# Shaping a minibinder against NusA

A binder for this site on NusA, a bacterial transcription termination and antitermination protein, faces a mixed surface. It must cover valines, isoleucines and other nonpolar side chains while accommodating nearby charges and backbone groups, which are costly to take out of water without a partner.

The NusA target sequence: MVVQAISREAGSRTKIAVYSNDENVDPIGACVGPKGARVAAVVDELKGEKIDIIKYSSDPIQFVAEALSPADVISVQMKEDGKSCTVIVPDDQLSLAIGKEGQNARLAAKLTGFKIDIRPESQGL

The starting binder, 71 residues long: SELKVYYEVYLLLAEIYFPERKEVVDPEIVKELEEAIREAKKSEPTEENGDKLHKALMKFLRNYREKKEQQ

The predicted pose of the binder on its target:
């Protein structure tokens, strides 16, 4: 099964976590290659709704990092409760990682099932 | 394969937006997408069914946008 998870705020933004059983297939590359340009065409037709296609990982650290796309993640540290994490991002990407009214972070938390605390590099070290 | 990946993404997007938008879209276009979804779910992914689904989904979304722009 390719689609592993979805988080959505209808009319606004959707995150889709994709996976491939075939180790020779990059699931993100499949969405952006020649036939994947057709996926981009569908997304463009949706006007005013944002669709993030991200790579699923069974490693929760990697999955949280991917789920906060398009922000770059420096590190993910799981908290002692095993249910929440602290994510360090570059200072200039804090707003991108959080998203307008917290939407990016909120959808990433729903997608992964973790509570996500985002901190800039200068304040999270 | 790459086919399986973009095919399942098309199908997911079609299943999300079809019920939300179908009452706005012209009935013949609605019927075309409904049939393409049904065919896509019956069998293993094929490039032919993927093309049918993509075309029907694009027509559906464009018609929706055109209808909303008239309002």

The binder meets NusA with its first and third helices. Each step mutates the parent sequence, meaning the best design so far, and is compared with it. However believable they seem, the structures and binding effects described here are all computed, not measured.

## The first helix over NusA's nonpolar surface

The first step mutates binder Leu13 to Asn. The leucine only grazes NusA's Ile16 and Val42. The variant ranks far lower, and no reliable bound arrangement emerges. Despite its light contacts, this position probably lies in surroundings too greasy for a polar amide.

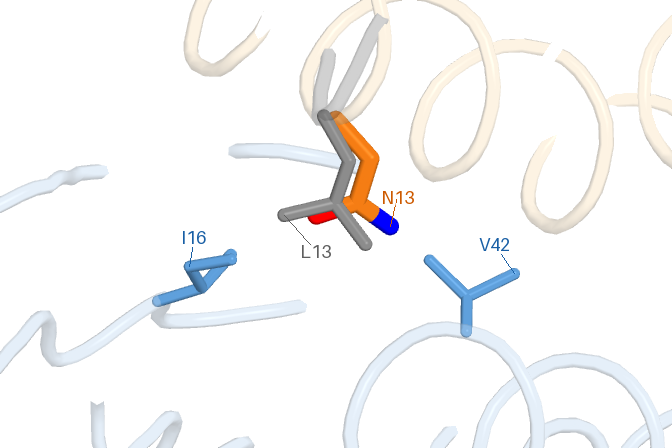
Leu13 to Asn, laid onto the parent's pose near NusA's Ile16 and Val42, with the old side chain gray, the new one orange and target residues blue. These views use one predicted model apiece and draw its polar contacts as dashes; the discussion ignores those that don't recur across predictions.

The next step combines Tyr6 to Glu with Arg21 to Phe. Binder Tyr6 rests against NusA's Lys35, and binder Arg21 forms a salt bridge with NusA's Glu49. The pair is predicted to bind worse. The new glutamate pairs with NusA's Arg38 and touches its Val39, while the phenylalanine trades the salt bridge for contact with NusA's Leu46. Either mutation could be responsible.

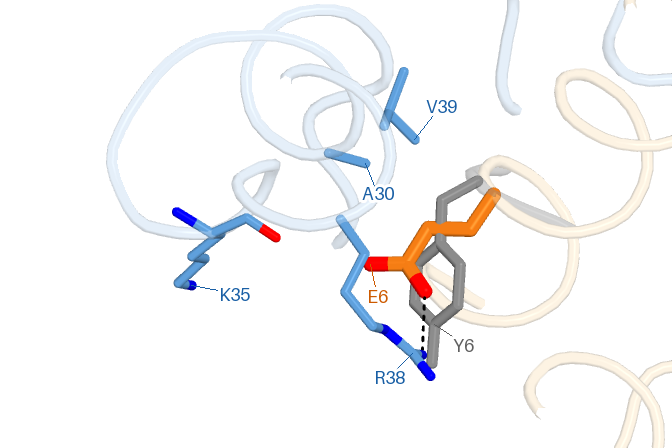
Tyr6 to Glu, with NusA's Ala30, Lys35, Arg38 and Val39.

Binder Tyr6 to Glu is then tried alone, again removing the ring that lies against NusA's Lys35. This design ranks higher and becomes the parent sequence. Glu6 contacts NusA's Val39, and binder Glu8 gains contact with NusA's Met1 and a hydrogen bond to the backbone of its Val3. An acid may suit the positive charges nearby, and the earlier loss now points to the phenylalanine.

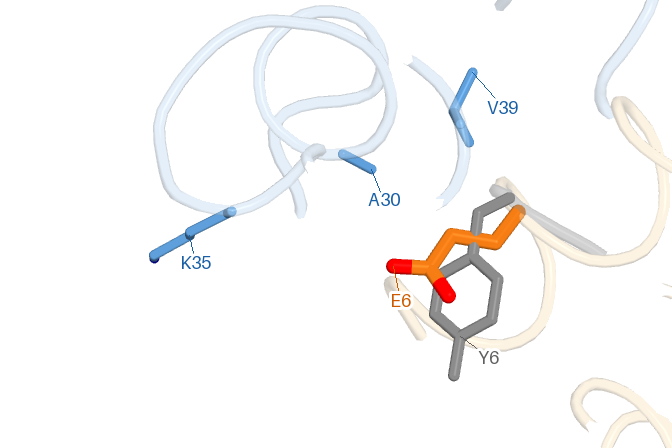
Tyr6 to Glu, with NusA's Ala30, Lys35 and Val39.

## The two ends of the first helix

Binder Glu2, which in this parent touches NusA's Ala30 and pairs with its Lys35, is mutated to Ala. Predicted binding is weaker. Alanine just brushes NusA's Val25 and Ala30, so lost reach or lost charge could explain the drop.

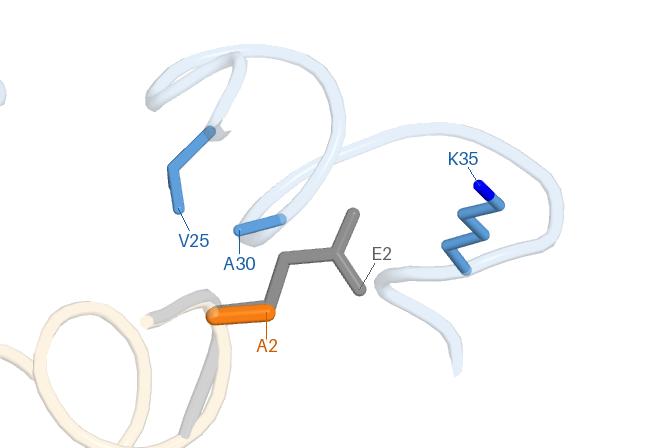
Glu2 to Ala, with NusA's Val25, Ala30 and Lys35.

Glu2 to Ile replaces the same charge-paired binder residue with a larger hydrocarbon. It also ranks lower. Isoleucine keeps the contact with NusA's Ala30 but cannot form the salt bridge, suggesting that charge is what both replacements lack.

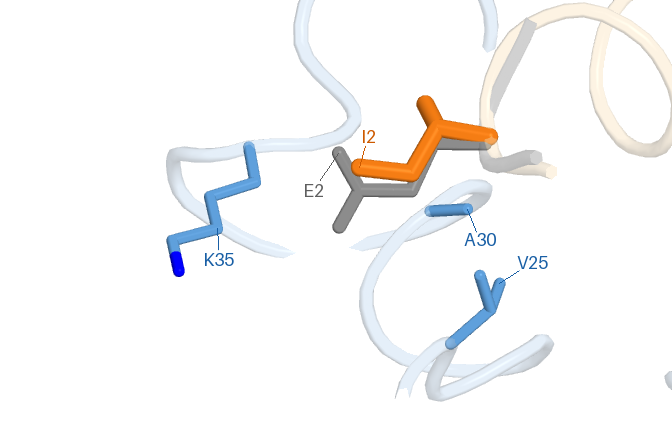
Glu2 to Ile, with NusA's Val25, Ala30 and Lys35.

At the helix's other end, binder Arg21, the partner of NusA's Glu49, is mutated to Ser. The design is predicted to bind far worse, and its placement on the target is uncertain. Short, neutral serine probably cannot replace a charge pair that secures this end.

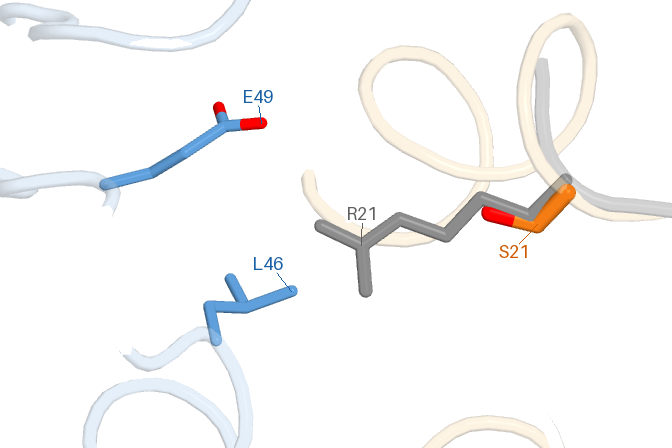
Arg21 to Ser, laid onto the parent's pose near NusA's Leu46 and Glu49.

## NusA's N-terminal segment and the charged rim

Binder Glu8 lies against NusA's Met1 and Val2 and hydrogen-bonds to the backbone of its Val2 and Val3. With Glu8 to Asp, the design ranks far lower. Aspartate still touches NusA's Val2 but makes neither hydrogen bond, and a new salt bridge from binder Glu6 to NusA's Arg38 does not compensate. Since the charge is unchanged, the likely cause is a side chain one methylene too short.

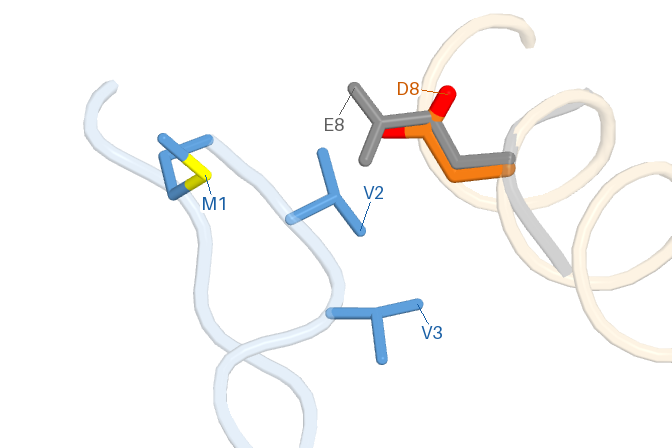
Glu8 to Asp, with NusA's Met1, Val2 and Val3.

Two binder mutations come together next: Ile16 to Val and, in the third helix, Arg62 to Lys. The isoleucine leans on NusA's Arg8, and the arginine touches and pairs with NusA's Glu45. The variant is predicted to bind more weakly. Both replacements still touch those neighbours, but Lys62 makes no salt bridge, and the one between binder Arg21 and NusA's Glu49 also disappears. These losses may explain the result, though neither mutation can be singled out.

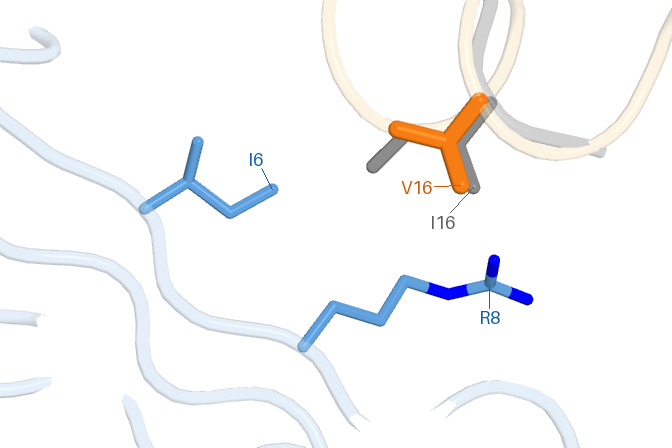
Binder Ile16 to Val, with NusA's Ile6 and Arg8.

Binder Lys4, which sits against NusA's Val2, is mutated to Leu. The design ranks lower. Leucine touches the same valine, so the contacts offer no explanation.

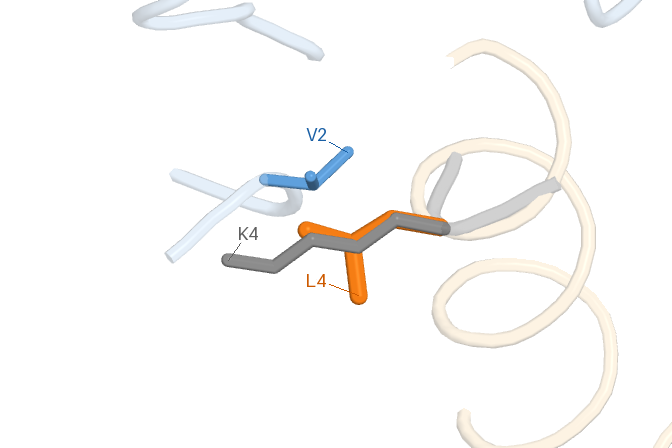
Lys4 to Leu, beside NusA's Val2.

## Along the binding face of the first helix

Leu13 to Val revisits the binder residue in light contact with NusA's Ile16 and Val42. Predicted binding is much weaker. Valine meets NusA's Val42, and binder Glu6 pairs with NusA's Arg38, but binder Glu2 loses contact with NusA's Ala30. NusA's Val2 also loses its packing with binder Val5 and its hydrogen bond with binder Glu8. Taken with the asparagine result, this suggests that leucine's shape and nonpolar character together help seat the helix.

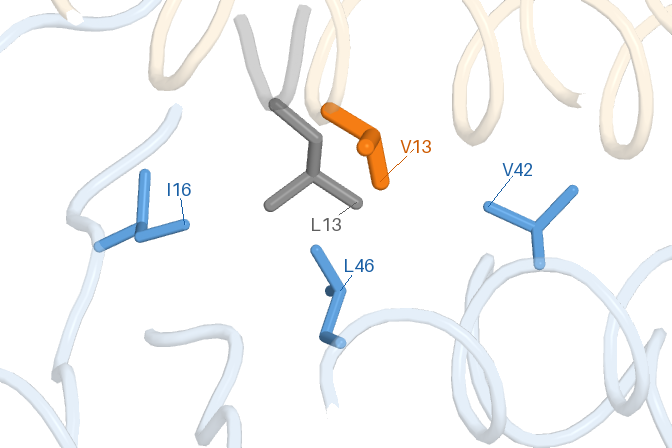
Leu13 to Val, with NusA's Ile16, Val42 and Leu46.

Binder Arg21 to Ile puts a branched hydrocarbon in place of the partner of NusA's Glu49. This variant ranks far lower, with no dependable model of the complex. Aromatic, small polar and aliphatic replacements have now all appeared in lower-ranking designs, which supports a role for the salt bridge.

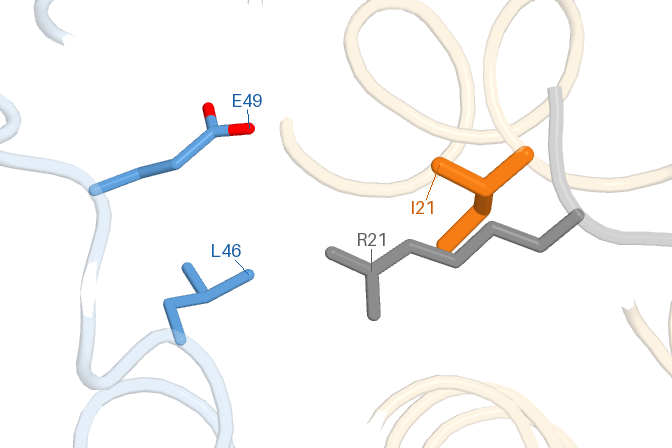
Arg21 to Ile, laid onto the parent's pose near NusA's Leu46 and Glu49.

Binder Val5, nestled among NusA's Val2, Pro27 and Ala30, is mutated to Met. The design is predicted to bind far more weakly. Methionine keeps the proline and alanine contacts but leaves NusA's Val2 for its Val25. Although some contacts form elsewhere, binder Glu8 loses its hold on NusA's Val2, and binder Glu2 leaves NusA's Ala30. The longer side chain probably displaces this end of the helix.

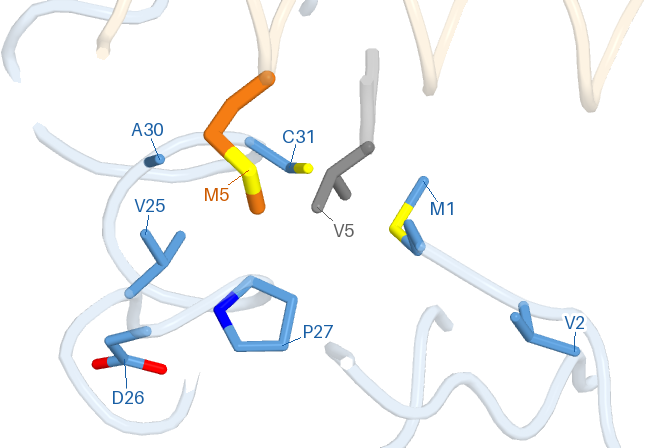
Val5 to Met, with NusA residues including Val2, Val25, Pro27 and Ala30.

## Around NusA's Arg38 and N-terminus

In the third helix, binder Asp51 forms a salt bridge with NusA's Arg38. Asp51 to Tyr ranks far lower. The new ring finds no lasting contact with the target, while NusA's Arg38 pairs with binder Glu6 and hydrogen-bonds to binder Tyr10. These apparently cannot replace a tether from the third helix.

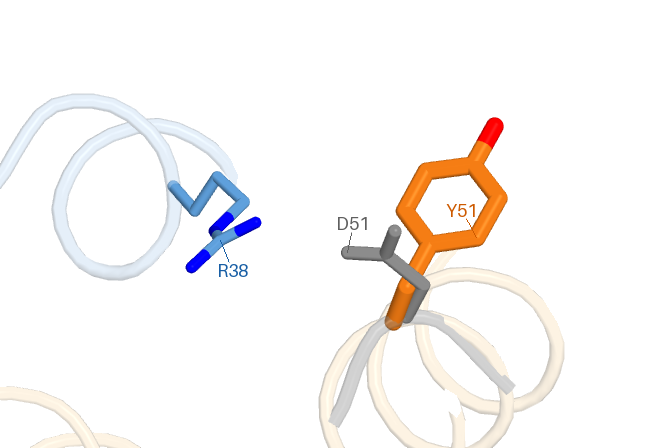
Asp51 to Tyr, beside NusA's Arg38.

Binder Glu8 to His changes the residue that bonds to the backbone of NusA's Val2 and Val3. The variant is predicted to bind worse. Histidine retains only the packing against NusA's Val2. NusA's Arg38 gains a salt bridge with binder Glu6 but loses its backbone hydrogen bond with binder His54. Like aspartate, histidine seems unable to reproduce glutamate's grip on the backbone.

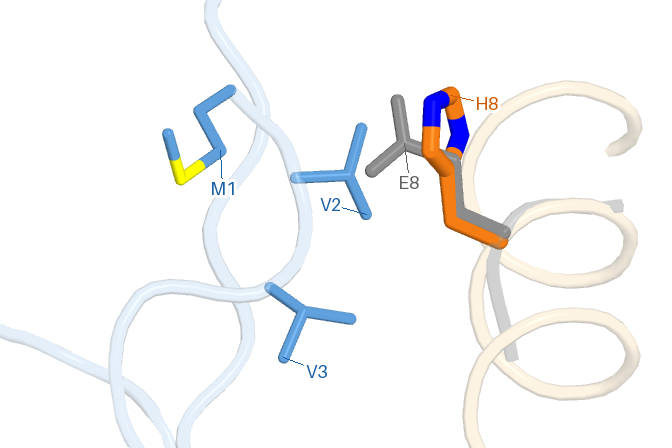
Glu8 to His, with NusA's Met1, Val2 and Val3.

Binder Tyr10, lying across NusA's Arg38, Val39 and Val42, is mutated to Ile. The design is predicted to bind more tightly and becomes the parent sequence. Isoleucine keeps the first two of those neighbours. Binder Glu6 now lies against NusA's Arg38 and bonds to its backbone, and binder Glu2 packs against NusA's Lys35, although binder Glu8 lets go of NusA's Met1 and Val3. Removing the bulky ring may let the glutamate at position 6 settle closer.

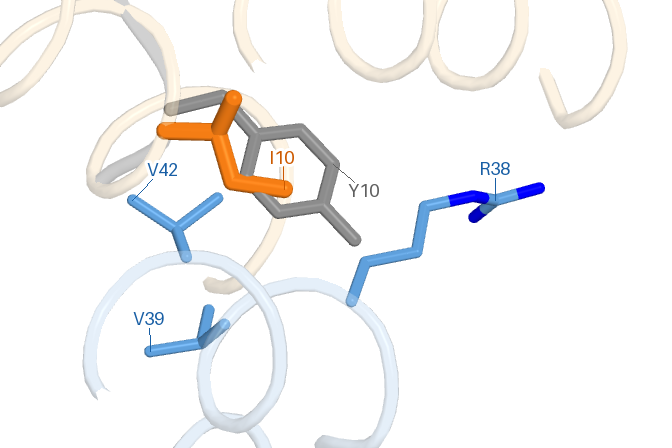
Tyr10 to Ile, with NusA's Arg38, Val39 and Val42.

The next step joins Leu12 to Thr in the binder's first helix with Glu47 to Ile in its third. The leucine touches NusA's Val3 and Ile16, and the glutamate pairs with NusA's Arg38. The combination ranks higher, and both mutations are kept. Thr12 contacts NusA's Val3 and Ile6, while Ile47 hydrogen-bonds through its own backbone to NusA's Arg38. Binder Leu13 now packs against NusA's Ile16 and Ile51, and binder Tyr17 gains a hydrogen bond to NusA's Arg8. The smaller threonine may let the helix sit deeper, but neither mutation is tested alone.

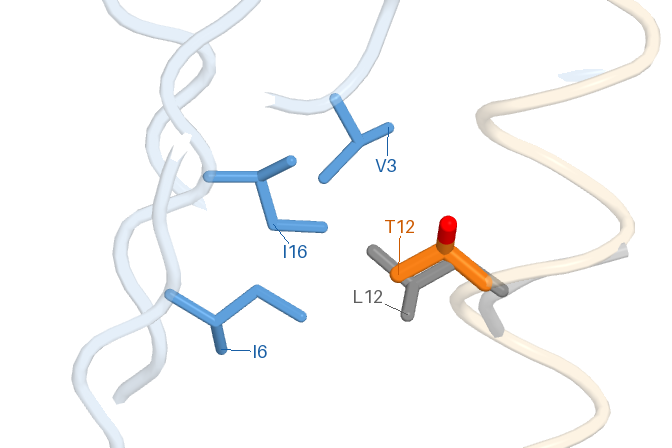
Leu12 to Thr, with NusA's Val3, Ile6 and Ile16.

## The whole interface

The best design carries Tyr6 to Glu, Tyr10 to Ile, Leu12 to Thr and Glu47 to Ile. It is predicted to bind far better than the starting binder, with a confidently modelled interface.

Its sequence: SELKVEYEVILTLAEIYFPERKEVVDPEIVKELEEAIREAKKSEPTIENGDKLHKALMKFLRNYREKKEQQ

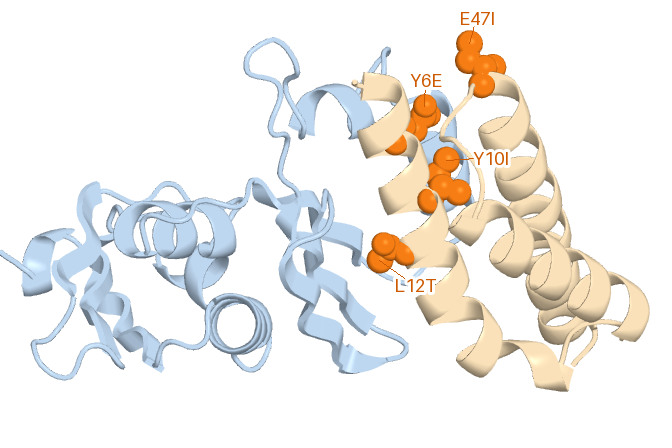
The final complex, with NusA pale blue, the binder pale orange and side chains that differ from the start as orange spheres.

The predictions favor closely fitted aliphatic side chains along the binder's first helix: valine at position 5, isoleucine at 10 and leucine at 13. In the final model, binder Leu57, Met58 and Leu61 extend this cover over NusA's Val42 and Leu46, though they remain untested.

Around that core, the predictions favor charges with suitable reach. Binder Glu2 pairs with NusA's Lys35, binder Glu6 and Asp51 with NusA's Arg38, and binder Arg21 with NusA's Glu49, while binder Glu8 reaches the target's N-terminal backbone. Support for binder Thr12, Ile16, Ile47 and Arg62 comes only from paired mutations.

The predictions argue against shortening Glu8, lengthening Val5, making Leu13 smaller or polar, or exchanging the charges at binder positions 2, 4, 21 and 51 for neutral side chains.